Q: The target is a polymerase beta nucleotidyltransferase domain-containing protein from Pseudomonas.

Target sequence: MNIETMAAAVAKWASSEPLIRKAYLFGSRVRGAHKPDSDLDVAVEIFTLQGDSSPFTTWTCEAQRLKASIAGVVPVIIDLDWYGGEVETPRIHQALEQSSVVVYNVENSTSTIPTN

Starting minibinder sequence: QNEVEEIAEDIKEAILNPEENLLKVVKELLKIVKELHKKEEGEVAAEYKMYIDALERLIKRLEAEEAAQ

A: Every structure here is predicted, and every binding outcome is computed from those structures rather than measured.

Q: What happens with aspartate in place of the binder's Tyr51 and valine in place of its Leu58?

A: Predicted affinity falls sharply. In the starting design, these helix 3 residues make hydrophobic contacts, Tyr51 with target Phe56 and Leu58 with target Thr60 and Cys61. The mutant cannot be placed reliably on the target. A charge beside an aromatic ring and a shorter side chain at position 58 could both hurt, but their effects are not separated.

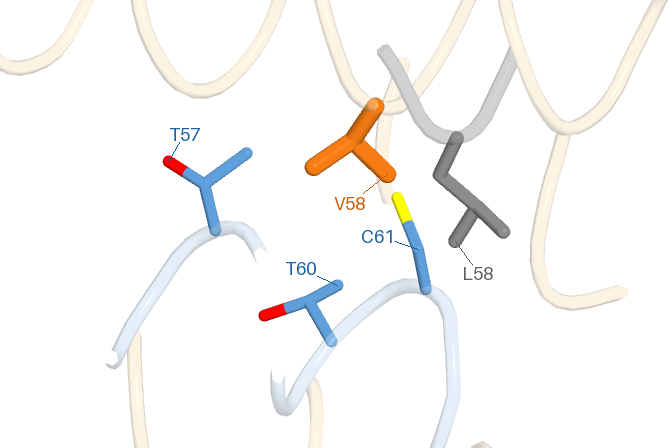
Valine in place of binder Leu58 near target Thr57, Thr60 and Cys61, with the old side chain gray, the new one orange and target residues blue. Throughout, dashed lines are the polar contacts of just the one model drawn; the text counts only contacts that most of the models share.

Q: What about aspartate in place of Glu9 and lysine in place of Arg57?

A: This pair is predicted to boost binding, and the mutant becomes the current lead. On binder helix 1, Glu9 has no lasting contact, whereas the shorter Asp9 forms a salt bridge with target Arg91. On helix 3, Lys57 keeps arginine's salt bridge to target Asp52 and its contacts with target Thr57 and Cys61. The new charge pair is a plausible cause, though neither substitution is tested alone.

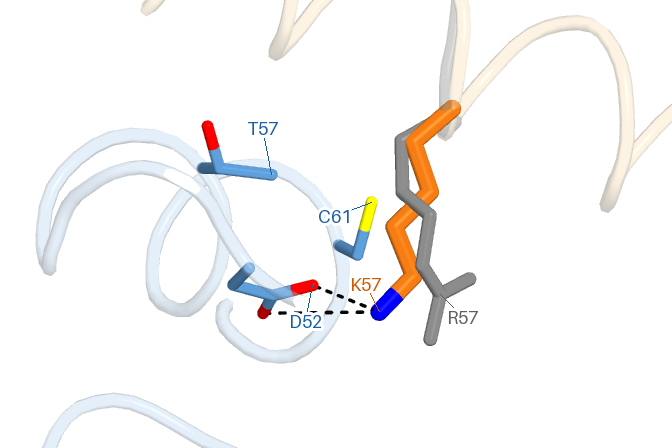
Lysine in place of binder Arg57, with target Asp52, Thr57 and Cys61.

Q: How does leucine in place of Val4 fare?

A: Predicted binding is essentially unchanged, so the current lead stays. Neither side chain at this helix 1 position makes steady contact with the target.

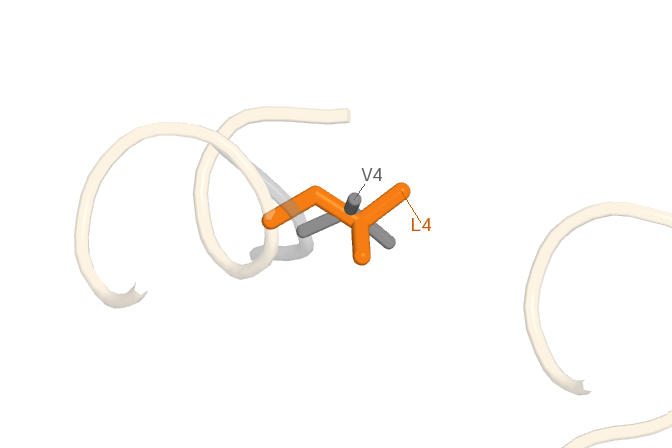
Leucine in place of binder Val4, with no target residue near enough to show.

Q: And serine in place of Ala14, with phenylalanine in place of Leu22?

A: The calculation strongly disfavors this mutant. On binder helix 2, Leu22 only grazes target Gln64, while Phe22 rests against it. Binder Lys12 trades its salt bridge to target Asp81 for contact with target Phe56, and binder Leu16 moves from target Ala63 to Trp59. Position 14 has no steady contact either way, though serine may make helix 1 less stable.

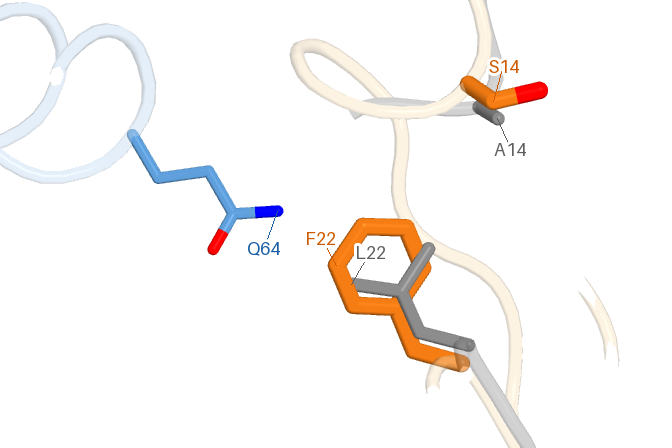
Phenylalanine in place of binder Leu22 and serine in place of Ala14, with target Gln64.

Q: What does glutamate in place of Tyr51 do?

A: It is predicted to diminish binding. Glu51 still lies against target Phe56, and binder Leu16 gains contact with target Trp59. A carboxylate is probably a poorer partner for the phenyl ring than tyrosine's broad aromatic face.

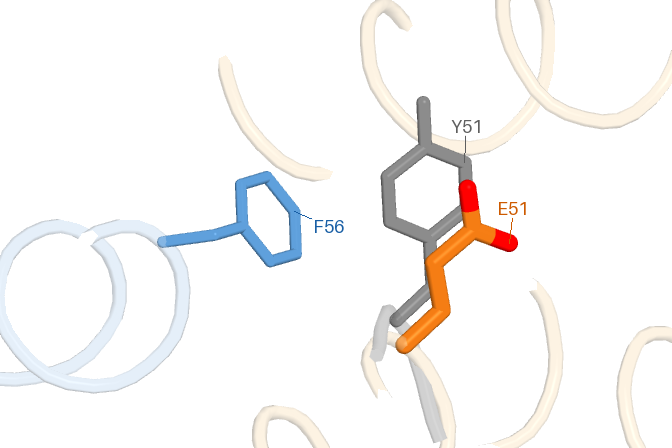
Glutamate in place of binder Tyr51, beside target Phe56.

Q: What about glycine in place of Ile15?

A: The mutant is a far poorer predicted binder. Ile15, on helix 1, covers target Thr60 and Ala63 and makes a backbone hydrogen bond to target Gln64. With glycine, no dependable binding arrangement emerges. Removing the side chain likely empties a hydrophobic contact and loosens the helix.

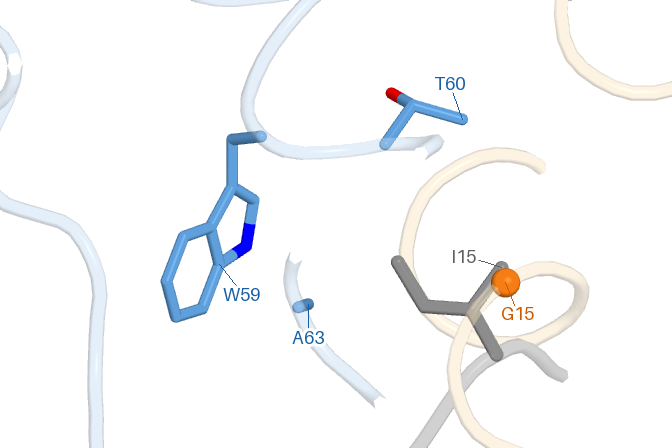
Glycine in place of binder Ile15, with target Trp59, Thr60 and Ala63.

Q: Suppose the binder has glutamate in place of Asp9 and serine in place of Leu58?

A: Predicted affinity falls steeply. Glu9 touches target Arg91 without the salt bridge, and the small, polar Ser58 keeps target Thr60 but loses Cys61. The binder shifts and makes some new contacts, but its Lys12 parts from target Asp81 and its Met50 from target Ser54 and Phe56. Leucine's bulk may help seat helix 3, although either substitution could contribute.

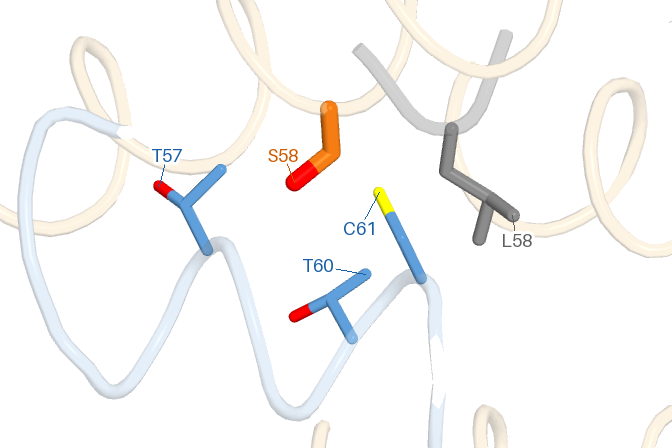
Serine in place of binder Leu58, with target Thr57, Thr60 and Cys61.

Q: What does phenylalanine in place of Leu22 do by itself?

A: It is disfavored by the calculation. The ring again meets target Gln64, and helix 1 gains contacts with target Phe56 and Trp59, but the salt bridges from binder Asp9 to target Arg91 and binder Lys12 to target Asp81 disappear. The larger side chain seems to disturb how helix 1 sits. The loss is smaller than when Ser14 accompanies it, suggesting that serine adds a cost.

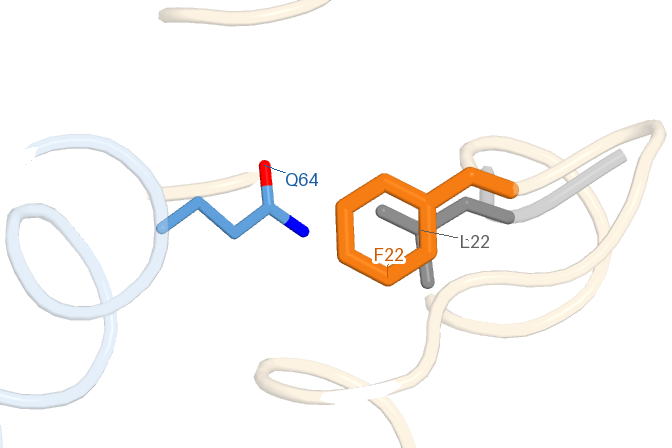
Phenylalanine in place of binder Leu22, beside target Gln64.

Q: How about glutamate in place of Asp9 with glycine in place of Pro18?

A: Together they are predicted to diminish binding greatly. Glu9 only brushes target Arg91, giving up the salt bridge, and Gly18 loses proline's faint contact with target Gln64. Binder Lys12 also loses target Asp81, Leu16 loses target Ala63, and Lys57 loses target Thr57. A more flexible loop at position 18 may compound the missing charge pair.

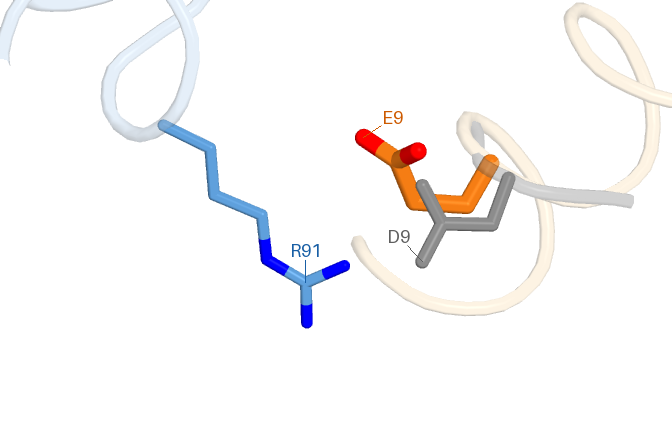
Glutamate in place of binder Asp9, near target Arg91.

Q: What comes of histidine in place of Ala54?

A: It makes a much poorer predicted binder. The methyl group of Ala54, on helix 3, nestles among target Phe56, Thr57 and Thr60. The mutant has no trustworthy placement, probably because an imidazole ring cannot fit where the two helices approach so closely.

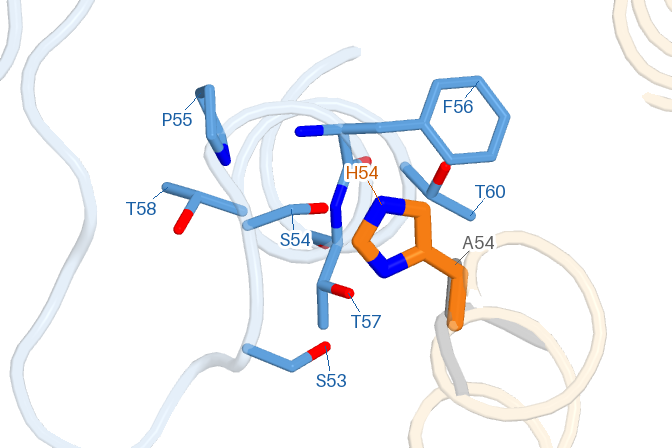
Histidine in place of binder Ala54, overlaid on the earlier design's pose, with target residues including Phe56, Thr57 and Thr60.

Q: And histidine in place of Lys57, with proline in place of Arg61?

A: Predicted affinity falls a long way. Binder His57 keeps target Thr57 but loses target Cys61 and the salt bridge to Asp52. Binder Arg61 lies against target Cys61, hydrogen-bonds to its backbone and pairs with target Glu62, and proline does none of this. Proline may also distort helix 3, since it lacks a backbone amide hydrogen.

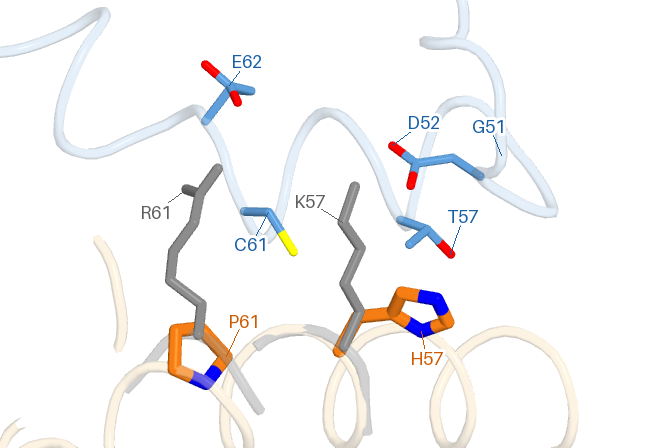
Histidine in place of binder Lys57 and proline in place of Arg61, with target Asp52, Thr57, Cys61 and Glu62.

Q: What about glutamine in place of Lys12 and valine in place of Tyr51?

A: The calculation disfavors the pair. Gln12 exchanges the salt bridge to target Asp81 for hydrogen bonds to target Trp59 and Thr60. Val51 still touches target Phe56, which gains binder Ala8 as a neighbor but loses binder Ile11. The lost charge, the smaller surface at position 51, or both could be responsible.

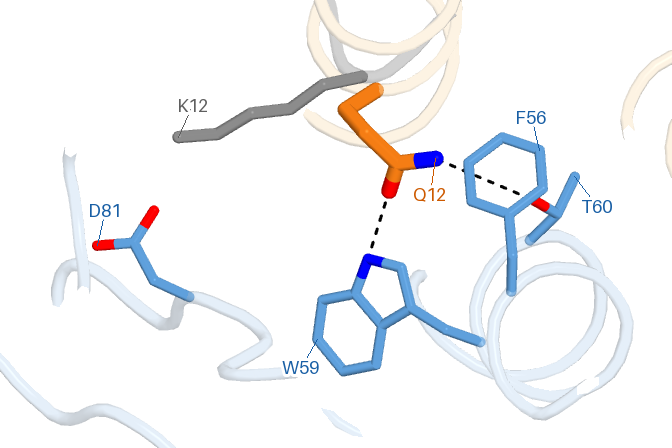
Glutamine in place of binder Lys12, with target Phe56, Trp59, Thr60 and Asp81.

Q: How do glutamate in place of Asp53 and valine in place of Ala54 fare?

A: This mutant is heavily disfavored by the calculation. Glu53 loses aspartate's light contact with target Ser53 and Thr57, while Val54 keeps target Thr57 and Thr60 but loses Phe56. On helix 1, Lys12 turns toward target Phe56 and Glu88, and the salt bridges to target Asp81 and Arg91 break. Even valine may be bulky enough to nudge the binder out of position, though it is not tested alone.

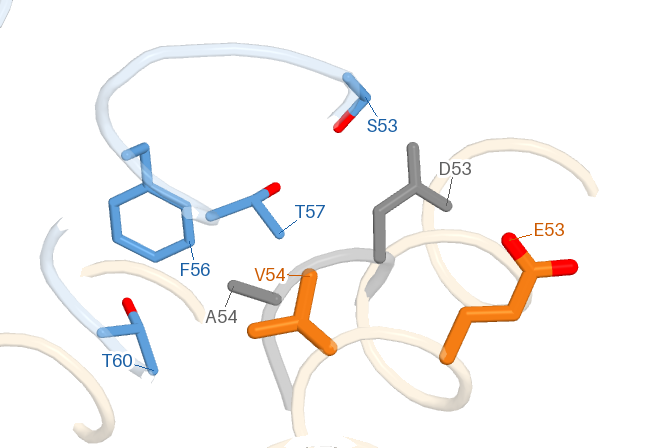
Valine in place of binder Ala54 and glutamate in place of Asp53, with target Ser53, Phe56, Thr57 and Thr60.

Q: What happens with asparagine in place of Ile11 and glutamine in place of Ala54?

A: There is a large fall in predicted affinity. Both original residues touch target Phe56, from helices 1 and 3 respectively, and the mutant's position on the target is uncertain. Asparagine probably makes a hydrophobic contact too polar, while glutamine may overfill alanine's space.

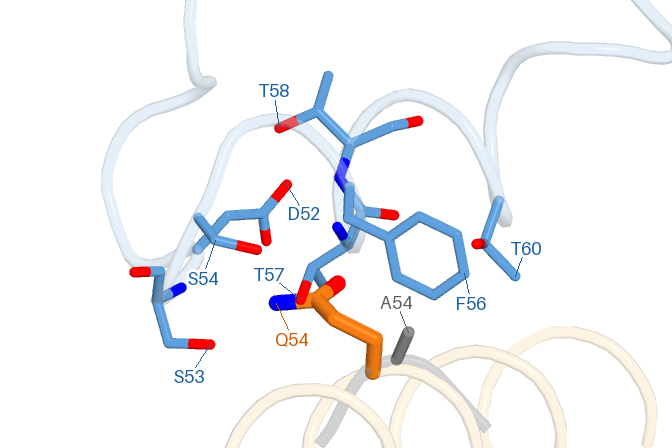
Glutamine in place of binder Ala54, overlaid on the earlier design's pose, with target residues including Phe56, Thr57 and Thr60.

Q: And glutamine in place of Ala8?

A: Predicted affinity rises, making this mutant the current lead. Ala8, on helix 1, has no steady contact, but Gln8 lies along target Phe56 and hydrogen-bonds to the backbone of target Glu88. Salt bridges also appear from binder Glu5 to target Arg91 and binder Lys12 to target Asp79. Glutamine seems to suit this spot because its methylenes can cover the ring while its amide reaches a polar partner.

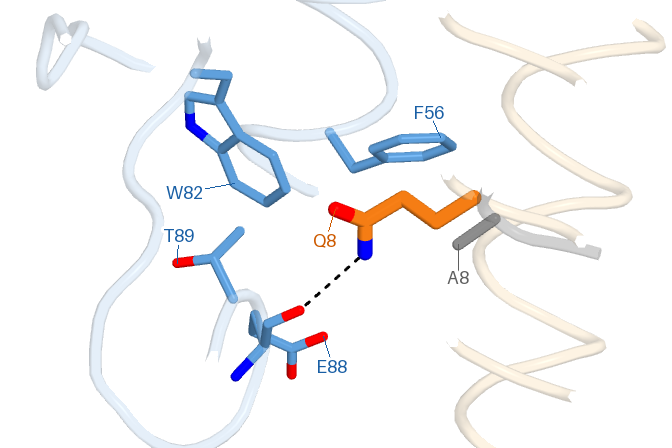
Glutamine in place of binder Ala8, with target Phe56, Trp82, Glu88 and Thr89.

Q: What about leucine in place of Ala54 and lysine in place of Leu58?

A: These are predicted to diminish binding severely. The original residues together cover target Phe56, Thr57, Thr60 and Cys61, and the mutant finds no convincing fit. Crowding at position 54 and a charge in the hydrophobic contact at position 58 are both plausible causes.

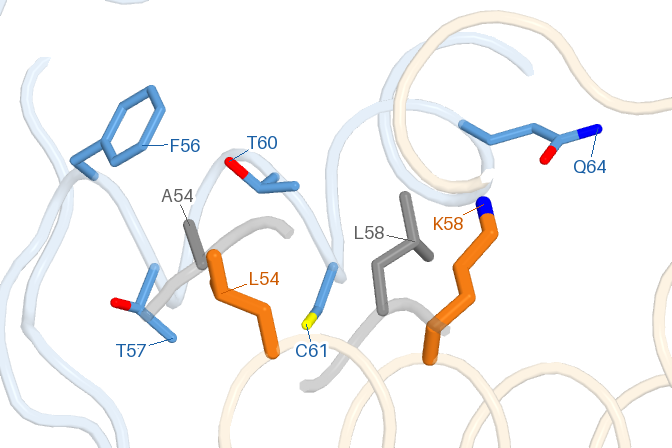
Leucine in place of binder Ala54 and lysine in place of Leu58, with target Phe56, Thr57, Thr60, Cys61 and Gln64.

Q: How about serine in place of Glu47 and glutamate in place of Ala54?

A: The result is a far poorer predicted binder, with no well-defined placement. Serine removes a helix 3 negative charge near target Glu88, which might be expected to help. Any benefit is probably overwhelmed by forcing a long, charged side chain into the tight space at position 54.

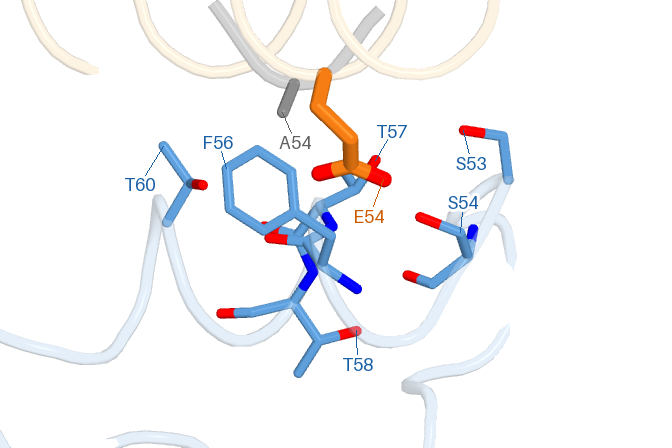
Glutamate in place of binder Ala54, overlaid on the earlier design's pose, with target residues including Phe56, Thr57 and Thr60.

Q: What do methionine in place of Glu47 and alanine in place of Lys57 do?

A: They give a better predicted binder, which becomes the current lead. Met47 rests against target Glu88, where glutamate puts like charges together. Ala57 gives up the salt bridge to target Asp52 and only skims target Thr57 and Cys61. Binder Asp53 gains contact with target Ser53, while binder Met50 loses target Ser54 and the hydrogen bonds to target Lys67 go. Relief of repulsion may outweigh these losses, but neither substitution can take sole credit.

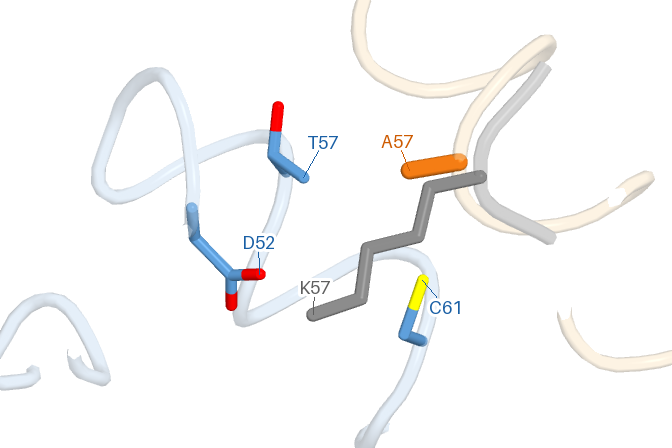
Alanine in place of binder Lys57, with target Asp52, Thr57 and Cys61.

Q: And leucine in place of Val4, with glycine in place of Leu16?

A: Predicted affinity falls. Leu16, near the end of helix 1, lies across target Ala63, Gln64 and Lys67, whereas glycine hardly reaches the latter two. Binder Glu5 also loses target Pro90, and binder Gln8 loses target Phe56. Leu4 still has no steady contact and is neutral alone in an earlier lead, so glycine is the likelier cause.

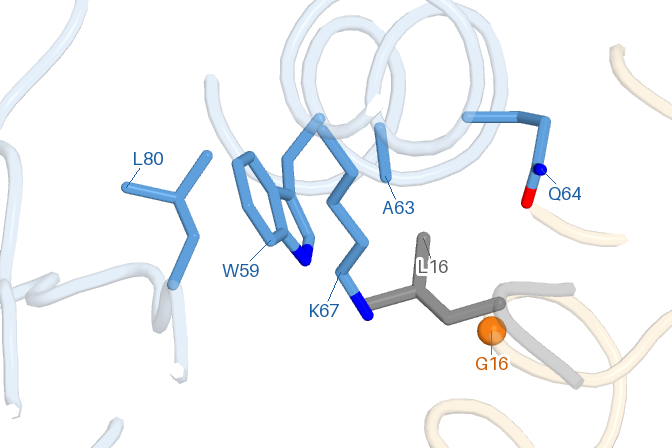
Glycine in place of binder Leu16, with target Trp59, Ala63, Gln64, Lys67 and Leu80.

Q: Which design is best overall?

A: The current lead, a far better predicted binder than the start, with a confidently modelled interface. It carries glutamine in place of Ala8, aspartate in place of Glu9, methionine in place of Glu47 and alanine in place of Arg57.

Its sequence: QNEVEEIQDDIKEAILNPEENLLKVVKELLKIVKELHKKEEGEVAAMYKMYIDALEALIKRLEAEEAAQ

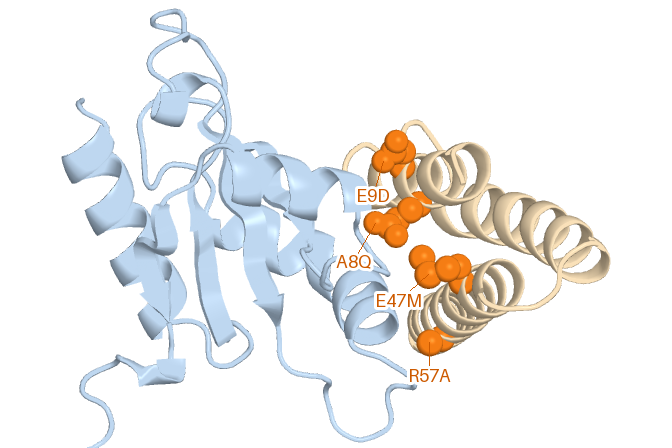
The final complex, with the target pale blue, the binder pale orange and side chains that differ from the start as orange spheres.

Q: What does this target want from a binder?

A: The predictions favor a hydrophobic face on binder helices 1 and 3, laid along the target's helical stretch from Phe56 to Lys67. Binder Ile11, Met50 and an aromatic Tyr51 surround target Phe56, while the bulky aliphatic Ile15, Leu16 and Leu58 cover the target around Thr60, Cys61 and Ala63. Binder position 54 appears to need alanine's small size, since every mutant with a larger residue there is strongly disfavored.

Around that core, they favor complementary charges: binder Glu5 and Asp9 facing target Arg91, binder Lys12 facing target Asp79 and Asp81, and binder Arg61 facing target Asp52 and Glu62. Near target Glu88, they favor a hydrogen-bonding glutamine at binder position 8 and an uncharged methionine at 47, the latter seen only alongside alanine at 57. They weigh against a ring at position 22, acids at 51, glycine at 15 or 16, and combinations that shrink or charge position 58 or put proline at 61.